Substitutions in a minibinder against a RES domain-containing protein

The target was a RES domain-containing protein from Lactobacillaceae, possibly a single domain of it. All structures and binding outcomes here were predicted by computation, and none was measured in an assay.

Target sequence: MAKNQQMGTNTSLYKPNEVNEKYHDGEETLFYSSLTKKTAKGVIKKRYEHACLIDFSDSKKLSSAIKDELNSKIIVSYQALKPLQ

Starting design, a helical minibinder of 94 residues: DEEEEELEAKLVAAAAAVAAAGPDAMPEAIKILIETMNDFFEEYLPKKSDKSARAFFYSVVNLLPDEILERLIKEAKKDSRLRRLLEYVLRRKR

Computed backbone of the complex, before any changes:
């Protein structure tokens, strides 16, 4: 076990790998989900080993109904992310 | 709250592991995921509204392919809240 404060809170279950290290908390990204039915923009709020939590509260594309249903947050795999163009 | 973050992370990790296994997910992994989902609702609801807990749950099960959701529904207790929530997500995804 690493001897620093981050490793003392292993409850995040974030284990760095080549995929998740490419992304950063606070980064804007495009994502798709079958729950949203369309690609939208959001902000990475938390990274897990194989997925991340996206905040899409600022999305103009996704309806207020979707935001209410999902509390403007969604878990997506890193494979479902696309770079901004 | 550290306890809330741990419950959330545990659910995400369990769901992601089953999703990665895909159609070949072992029956034990499916049962562990169901237990984790039940624990999530039992421990998370006193700390969050029912709406907030359901929203997080829907966002996490979003990781699961339809085939896995169908297996979870079959393993969930008949007439349980968990089964109804899983059925809702499956309809929503389709």
């Amino acid at each position: 076990m690493a001897k620093n404060q981050q490793m003392g809170t292993n409850t995040s279950l974030y284990k760095p790998n080549e995929v998740n290290e490419k992304y950063h908390d606070g980064e804007e990204t495009l994502f798709y989900s079958s729950l949203t039915k369309k690609t939208a923009k959001g902000v990475i709020k938390k990274r897990y080993e194989h997925a991340c939590l996206i905040d899409f509260s600022d999305s103009k594309k996704l309806s207020s109904a979707i935001k209410d249903e999902l509390n403007s947050k969604i878990i997506v795999s890193y494979q479902a992310l696309k770079p901004l163009q | 709250d550290e306890e809330e973050e741990e419950l959330e992370a545990k659910l995400v990790a369990a769901a992601a592991a089953v999703a990665a296994a895909g159609p070949d997910a072992m029956p034990e992994a499916i049962k562990i995921l169901i237990e984790t989902m039940n624990d999530f609702f039992e421990e998370y609801l006193p700390k969050k509204s029912d709406k907030s807990a359901r929203a997080f749950f829907y966002s996490v099960v979003n990781l699961l392919p339809d085939e896995i959701l169908e297996r979870l529904i079959k393993e969930a207790k008949k007439d349980s809240r968990l089964r109804r929530l899983l059925e809702y997500v499956l309809r929503r995804k389709r």

The binder met the target with three helices. On helix 1, Glu5 formed a salt bridge with the target's Lys46, while Ala9 lay against target Leu13 and Val12 against target Tyr48 and Ile75. On helix 3, Lys51 paired with target Asp68, and Ala55, Ser59, Asn62 and Leu63 ran across a largely hydrophobic surface including target Leu35, Leu70, Ile74 and Ile75. From helix 5, Tyr88 and Arg92 engaged target Glu69, and the binder's last residues met the target loop spanning Ser34 to Lys37.

Each mutant was made from, and compared with, the template, meaning the best design up to that point. Substitutions always refer to the binder.

Mutant 1. Changing glutamate 5 to serine and alanine 13 to tyrosine, both on helix 1, gave a binder predicted to be about as good as the template. The salt bridge to target Lys46 became a hydrogen bond from Ser5, and position 13 made no lasting contact as either residue. A neutral polar partner seemed acceptable to this lysine. The template was kept.

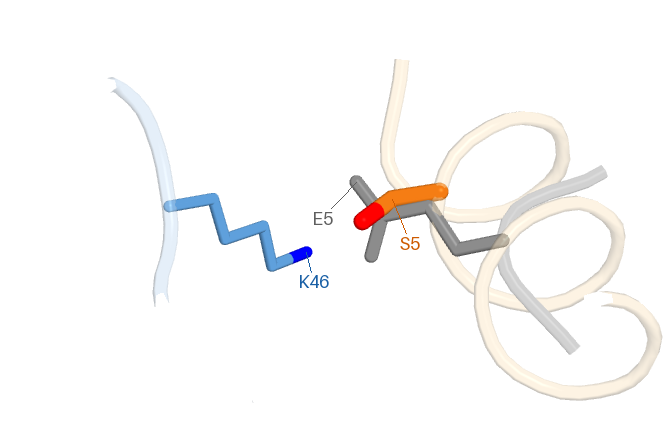
Glutamate 5 to serine beside target Lys46, with the old side chain gray, the new one orange and target residues blue, as in all the close-ups. Here and below, any dashes link polar atoms that lie close in one sampled model; the text follows the consensus of the predictions, so the two can differ.

Mutant 2. Asparagine 62 to phenylalanine, on helix 3, made binding likely looser. Asn62 had hydrogen-bonded to target Ser33 and the backbone of Ile75 while touching Leu35 and Ile74; the ring retained only Leu35. Binder Phe56 gained target Leu53, but Tyr88 and Arg92 lost hydrogen bonds to target Glu69 and Leu35, respectively. A bulky ring that cannot replace an amide's hydrogen bonds probably fitted poorly here, and it was dropped.

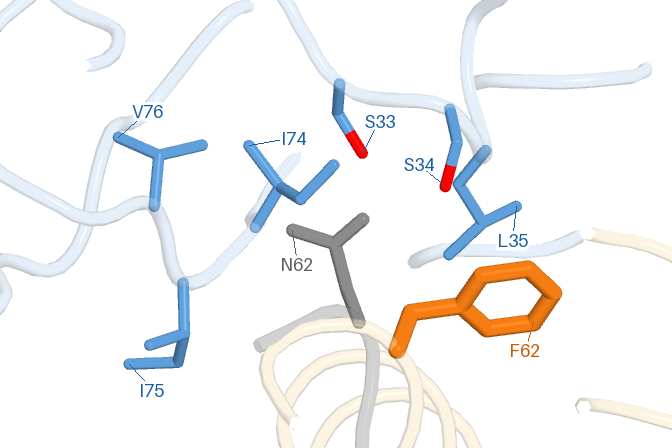
Asparagine 62 to phenylalanine among target Ser33, Ser34, Leu35, Ile74, Ile75 and Val76.

Mutant 3. Under phenylalanine 40 to tyrosine, predicted affinity held roughly steady. Neither ring at this helix 2 position stayed in contact with the target, so the added hydroxyl apparently had nothing to offer the interface. The template stood.

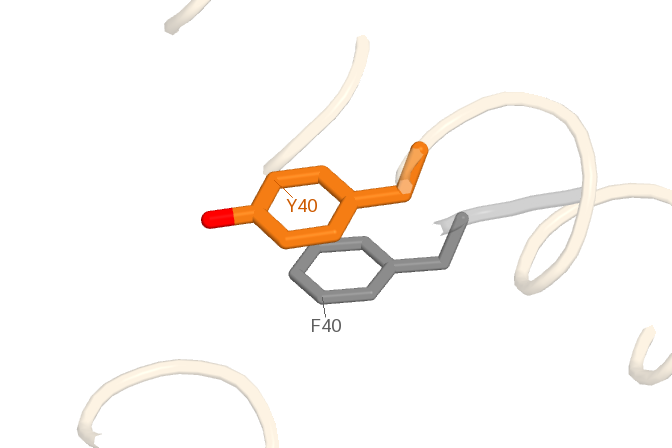
Phenylalanine 40 to tyrosine, with no target residue near enough to draw.

Mutant 4. For asparagine 62 to phenylalanine together with leucine 63 to tyrosine, the computed verdict was an impaired binder. Phe62 again touched only target Leu35. Tyr63 kept the leucine's contacts with target Ala51, Ile75 and Ser77 but lost Val76, and hydrogen bonds from binder Tyr88 and Arg92 disappeared. Since Phe62 was unfavorable alone, the tyrosine could only be said to have failed to rescue it. Neither was kept.

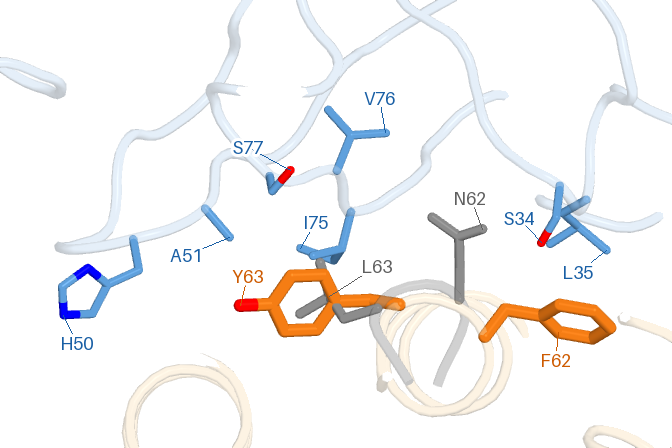
Leucine 63 to tyrosine and asparagine 62 to phenylalanine, with target Ser34, Leu35, His50, Ala51 and Ile75 to Ser77.

Mutant 5. With lysine 51 to glutamate, the binder was predicted to hold the target less firmly. The helix 3 lysine had rested against target Asp68 in a salt bridge, whereas the glutamate found no partner. Binder Ala13 gained target Leu13, but Leu63 lost target Ser77 and Arg94 its backbone bond to target Lys37. Turning attraction into repulsion was the likely cause, and Lys51 stayed.

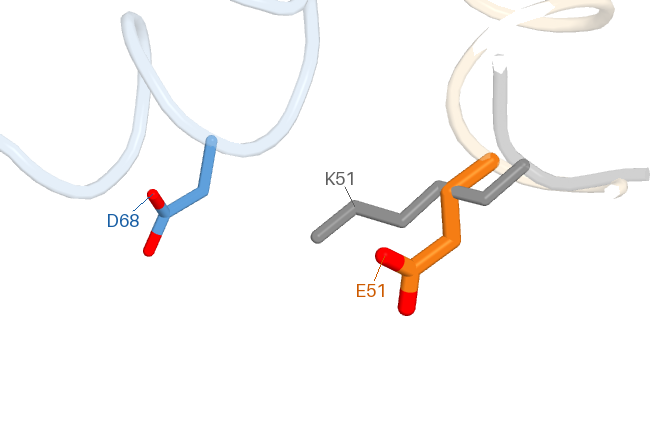
Lysine 51 to glutamate opposite target Asp68.

Mutant 6. The mutant combining alanine 16 to arginine and serine 59 to leucine was modelled as a far worse binder than the template. Ala16 on helix 1 had grazed target His50, and Ser59 on helix 3 had sat against target Ile74. The mutant could not be placed reliably, so its contacts were unknown. Leucine may have crowded the target's strand, or arginine may have been ill suited near the histidine. Both were discarded.

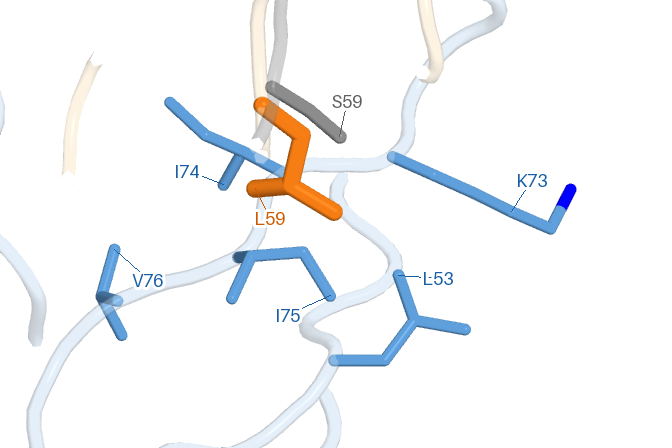
Serine 59 to leucine, overlaid on the template's pose, with target Leu53 and Lys73 to Val76.

Mutant 7. Glutamate 5 to lysine made binding likely much looser. The salt bridge with target Lys46 vanished, nothing replaced it, and the binder shifted on the target. Because serine had been tolerated here in mutant 1, repulsion between lysines seemed a better explanation than loss of the bridge alone. Glu5 remained.

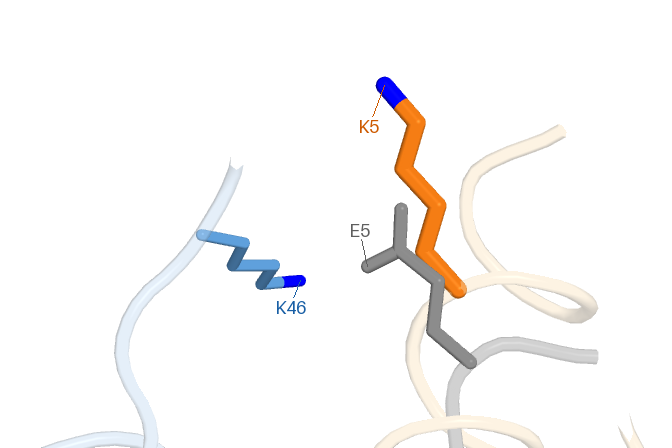
Glutamate 5 to lysine facing target Lys46.

Mutant 8. Under glutamate 8 to aspartate and alanine 13 to valine, predicted affinity went down. Glu8 had brushed target Tyr48, which the shorter aspartate did not, while Val13 gained a contact with target Leu13. These small changes did not clearly explain the decline, although both new residues generally favor helices less than those they replaced. The pair was set aside.

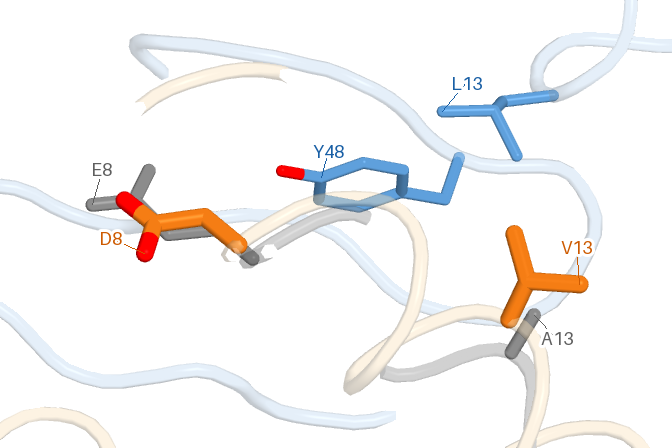
Alanine 13 to valine and glutamate 8 to aspartate, near target Leu13 and Tyr48.

Mutant 9. Tyrosine 58 to arginine with asparagine 62 to histidine was judged, by computation, to impair the binder. Tyr58 on helix 3 had only skimmed target Leu35, Glu69 and Leu70, and Arg58 formed a salt bridge with Glu69. His62 kept target Leu35 and hydrogen-bonded to Ser34, but gave up Ser33, Ile74 and Ile75. The binder's tail also lost contacts. Another ring at 62 may have been the problem, though neither substitution was isolated or retained.

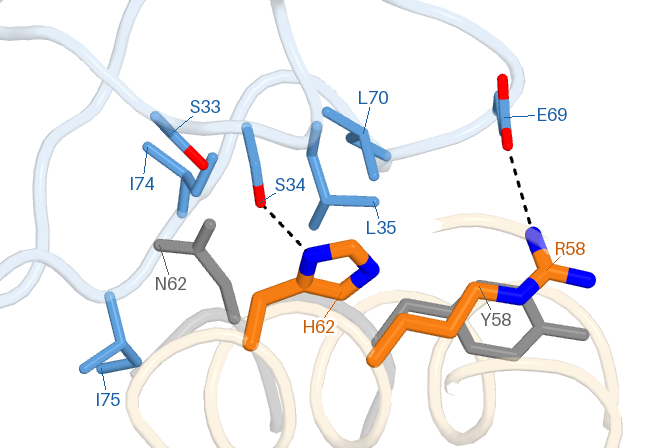
Asparagine 62 to histidine and tyrosine 58 to arginine, with target Ser33 to Leu35, Glu69, Leu70, Ile74 and Ile75.

Mutant 10. With serine 59 to threonine, the binder was predicted to hold the target more firmly. Serine had touched only target Ile74, whereas threonine also reached Leu70 and Ile75. Its extra methyl group probably filled a small hydrophobic gap while preserving the hydroxyl. This mutant became the template, and in its model binder Asn62 hydrogen-bonded to target Ser33 and Ser34.

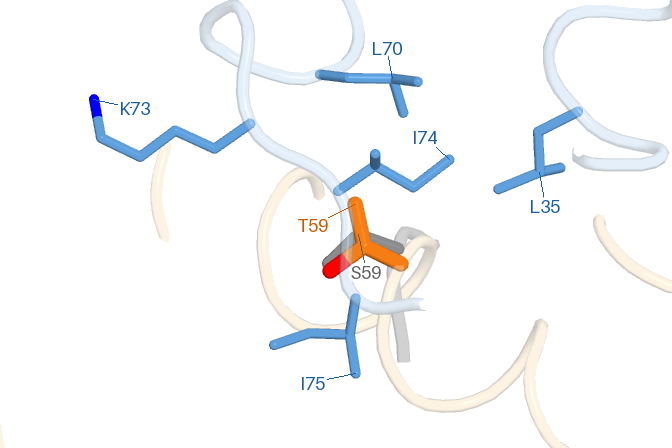
Serine 59 to threonine among target Leu35, Leu70, Lys73, Ile74 and Ile75.

Mutant 11. Changing phenylalanine 56 to lysine and arginine 92 to glycine gave a far worse predicted binder. Phe56 on helix 3 had lain against target Ile75. Arg92 on helix 5 had touched and hydrogen-bonded to target Leu35, bonded through its backbone to Lys37, and paired with Glu69. No trustworthy placement emerged for the mutant. Putting a charge by a hydrophobic strand or removing a well-connected side chain could each have been responsible, and both were rejected.

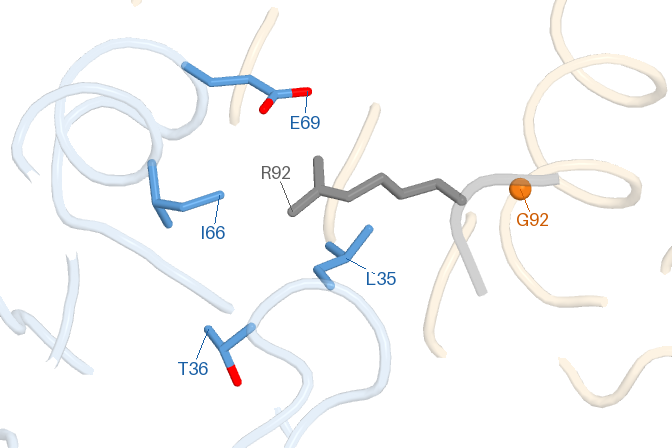
Arginine 92 to glycine, with target Leu35, Thr36, Ile66 and Glu69.

Mutant 12. Asparagine 62 to leucine with arginine 92 to tryptophan left binding likely on par with the template. Both positions lost their polar interactions, but Leu62 lay against target Leu35, Leu70 and Ile74, and Trp92 against target Leu35, Ile66, Glu69 and Leu70. Binder Thr59 gained a backbone hydrogen bond with target Ile75, while Lys51 and Lys93 lost some contact. Burying hydrophobic surface apparently offset the losses, so neither original residue was indispensable in this combination. The template was unchanged.

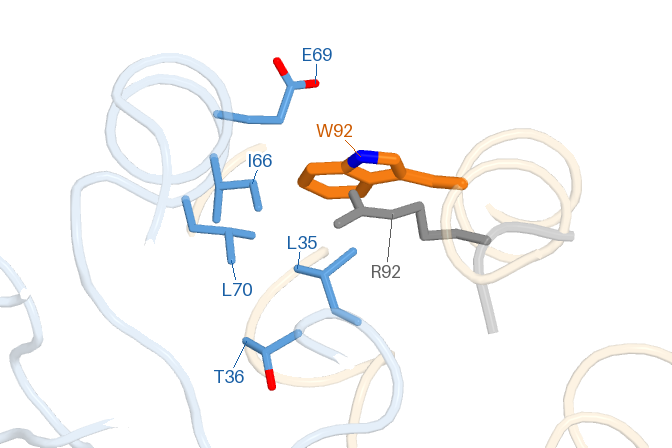
Arginine 92 to tryptophan beside target Leu35, Thr36, Ile66, Glu69 and Leu70.

Mutant 13. Under asparagine 62 to phenylalanine, now in the Thr59 template, predicted affinity went down. The hydrogen bonds to target Ser33 and Ser34 were lost, leaving only Leu35. Binder Phe56, Tyr58 and Val60 gained hydrophobic contacts, but Lys51 lost its salt bridge to target Asp68. Unlike Leu62, the ring did not reach target Leu70 or Ile74, suggesting that shape mattered as well as polarity. Asn62 stayed.

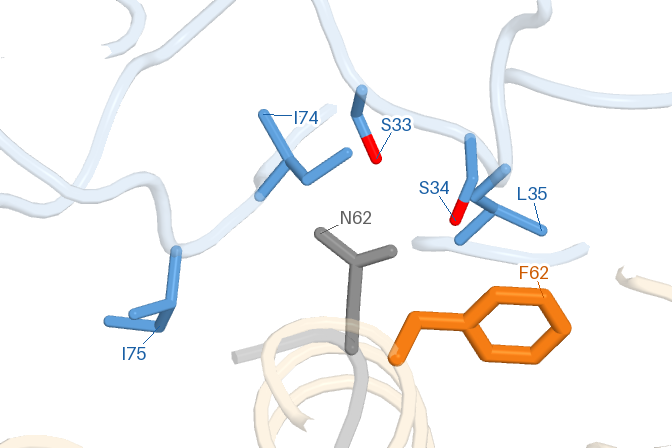
Asparagine 62 to phenylalanine, with target Ser33, Ser34, Leu35, Ile74 and Ile75.

Mutant 14. For serine 49 to glycine with tyrosine 58 to isoleucine, the computed verdict was an improved binder. Position 49, in a loop, stayed clear of the target throughout. Tyr58 had contacted target Leu70, and Ile58 contacted both Leu70 and Leu35. A compact aliphatic side chain plausibly nested better between these leucines, although glycine may also have eased the loop. Both substitutions entered the template.

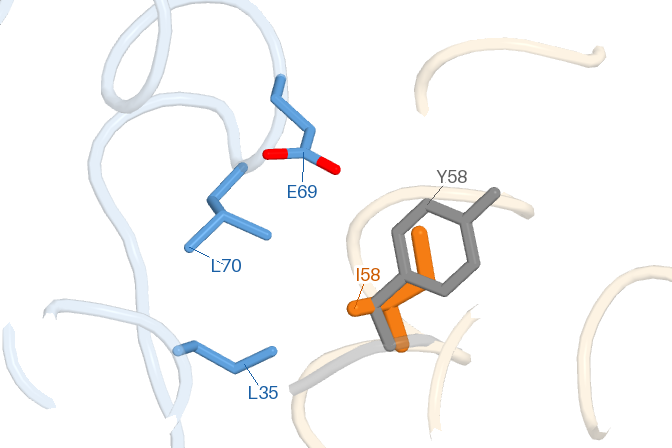
Tyrosine 58 to isoleucine near target Leu35, Glu69 and Leu70.

Mutant 15. With aspartate 1 to serine and alanine 16 to methionine, the binder was predicted to grip the target more firmly. Residue 1 made no lasting contact either way. Met16 reached target His50, which alanine had not engaged in this template, although binder Ile58, Leu63 and Lys93 lost target Leu70, Ala51 and Ser34, respectively. The flexible, uncharged methionine lying against the histidine ring was a plausible but unisolated source of the gain. Both were carried forward.

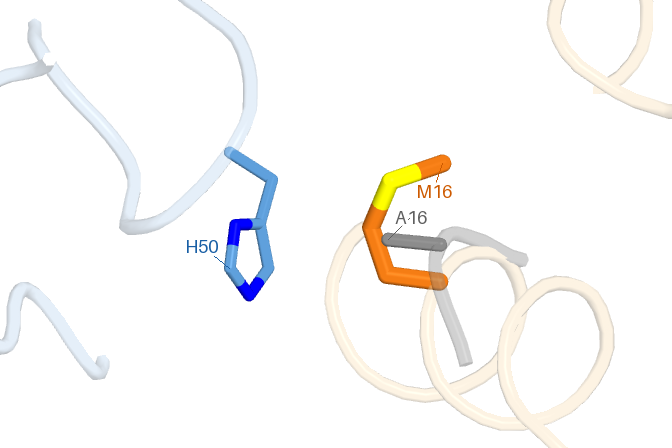
Alanine 16 to methionine beside target His50.

Mutant 16. The lysine 47 to arginine mutant was predicted to be about as good a binder as the template. This helix 2 position kept its charge and remained off the interface, and binder Ala9's loss of target Ser12 had no evident cost. The substitution was not adopted.

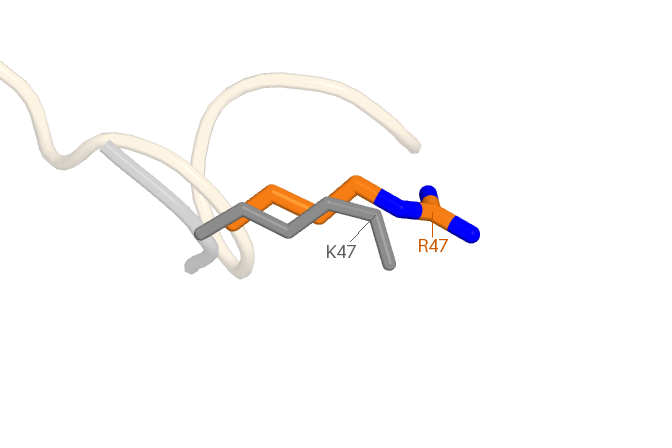
Lysine 47 to arginine, with no target residue within drawing range.

Mutant 17. Lysine 51 to proline with tyrosine 88 to lysine made binding likely looser. Pro51 lost the salt bridge to target Asp68, and Lys88 only grazed target Glu69, to which tyrosine had hydrogen-bonded. Binder Thr59 gained target Leu35, while Ala9 lost target Ser12. The result agreed with mutant 5 on the value of Lys51, but the two substitutions could not be separated. Neither was kept.

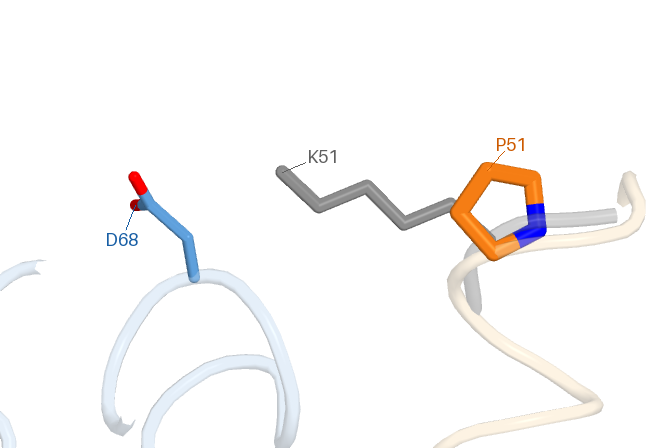
Lysine 51 to proline opposite target Asp68.

The best design overall was mutant 15, carrying aspartate 1 to serine, alanine 16 to methionine, serine 49 to glycine, tyrosine 58 to isoleucine and serine 59 to threonine. It was predicted to bind far better than the start, with a confidently modelled interface.

Final design: SEEEEELEAKLVAAAMAVAAAGPDAMPEAIKILIETMNDFFEEYLPKKGDKSARAFFITVVNLLPDEILERLIKEAKKDSRLRRLLEYVLRRKR

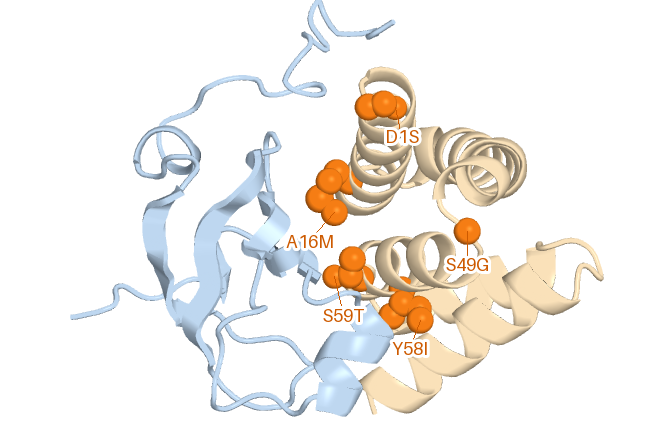
The final complex, with the target pale blue, the binder pale orange and the side chains that differ from the start as orange spheres.

The predictions favored a binder whose helix 3 fitted closely over the target's Leu35, Leu70, Ile74 and Ile75. Threonine at binder position 59 was the one gain isolated to a single substitution, and in the final model it also hydrogen-bonded to the backbone of target Ile75. Around it sat the hydrophobic Ala55, Phe56, Ile58 and Leu63. Binder position 62 suited asparagine, bonding to target Ser33 and Ser34, and position 92 suited arginine, engaging target Leu35, Lys37 and Glu69, with binder Tyr88 also bonding to Glu69. Leucine at 62 with tryptophan at 92 was a comparable alternative.

At the edges, the predictions favored lysine at binder position 51 opposite target Asp68, and glutamate or perhaps serine at 5 opposite target Lys46. Further along helix 1, the binder's small nonpolar Ala9, Val12 and Ala13 covered target Ser12, Leu13 and Tyr48, and methionine at 16 appeared to suit target His50. The predictions argued against like charges facing target Lys46 or Asp68 and against aromatic rings at binder position 62. Less certainly, since these came only in pairs, they also disfavored leucine at 59, arginine at 16, lysine at 56 and glycine at 92.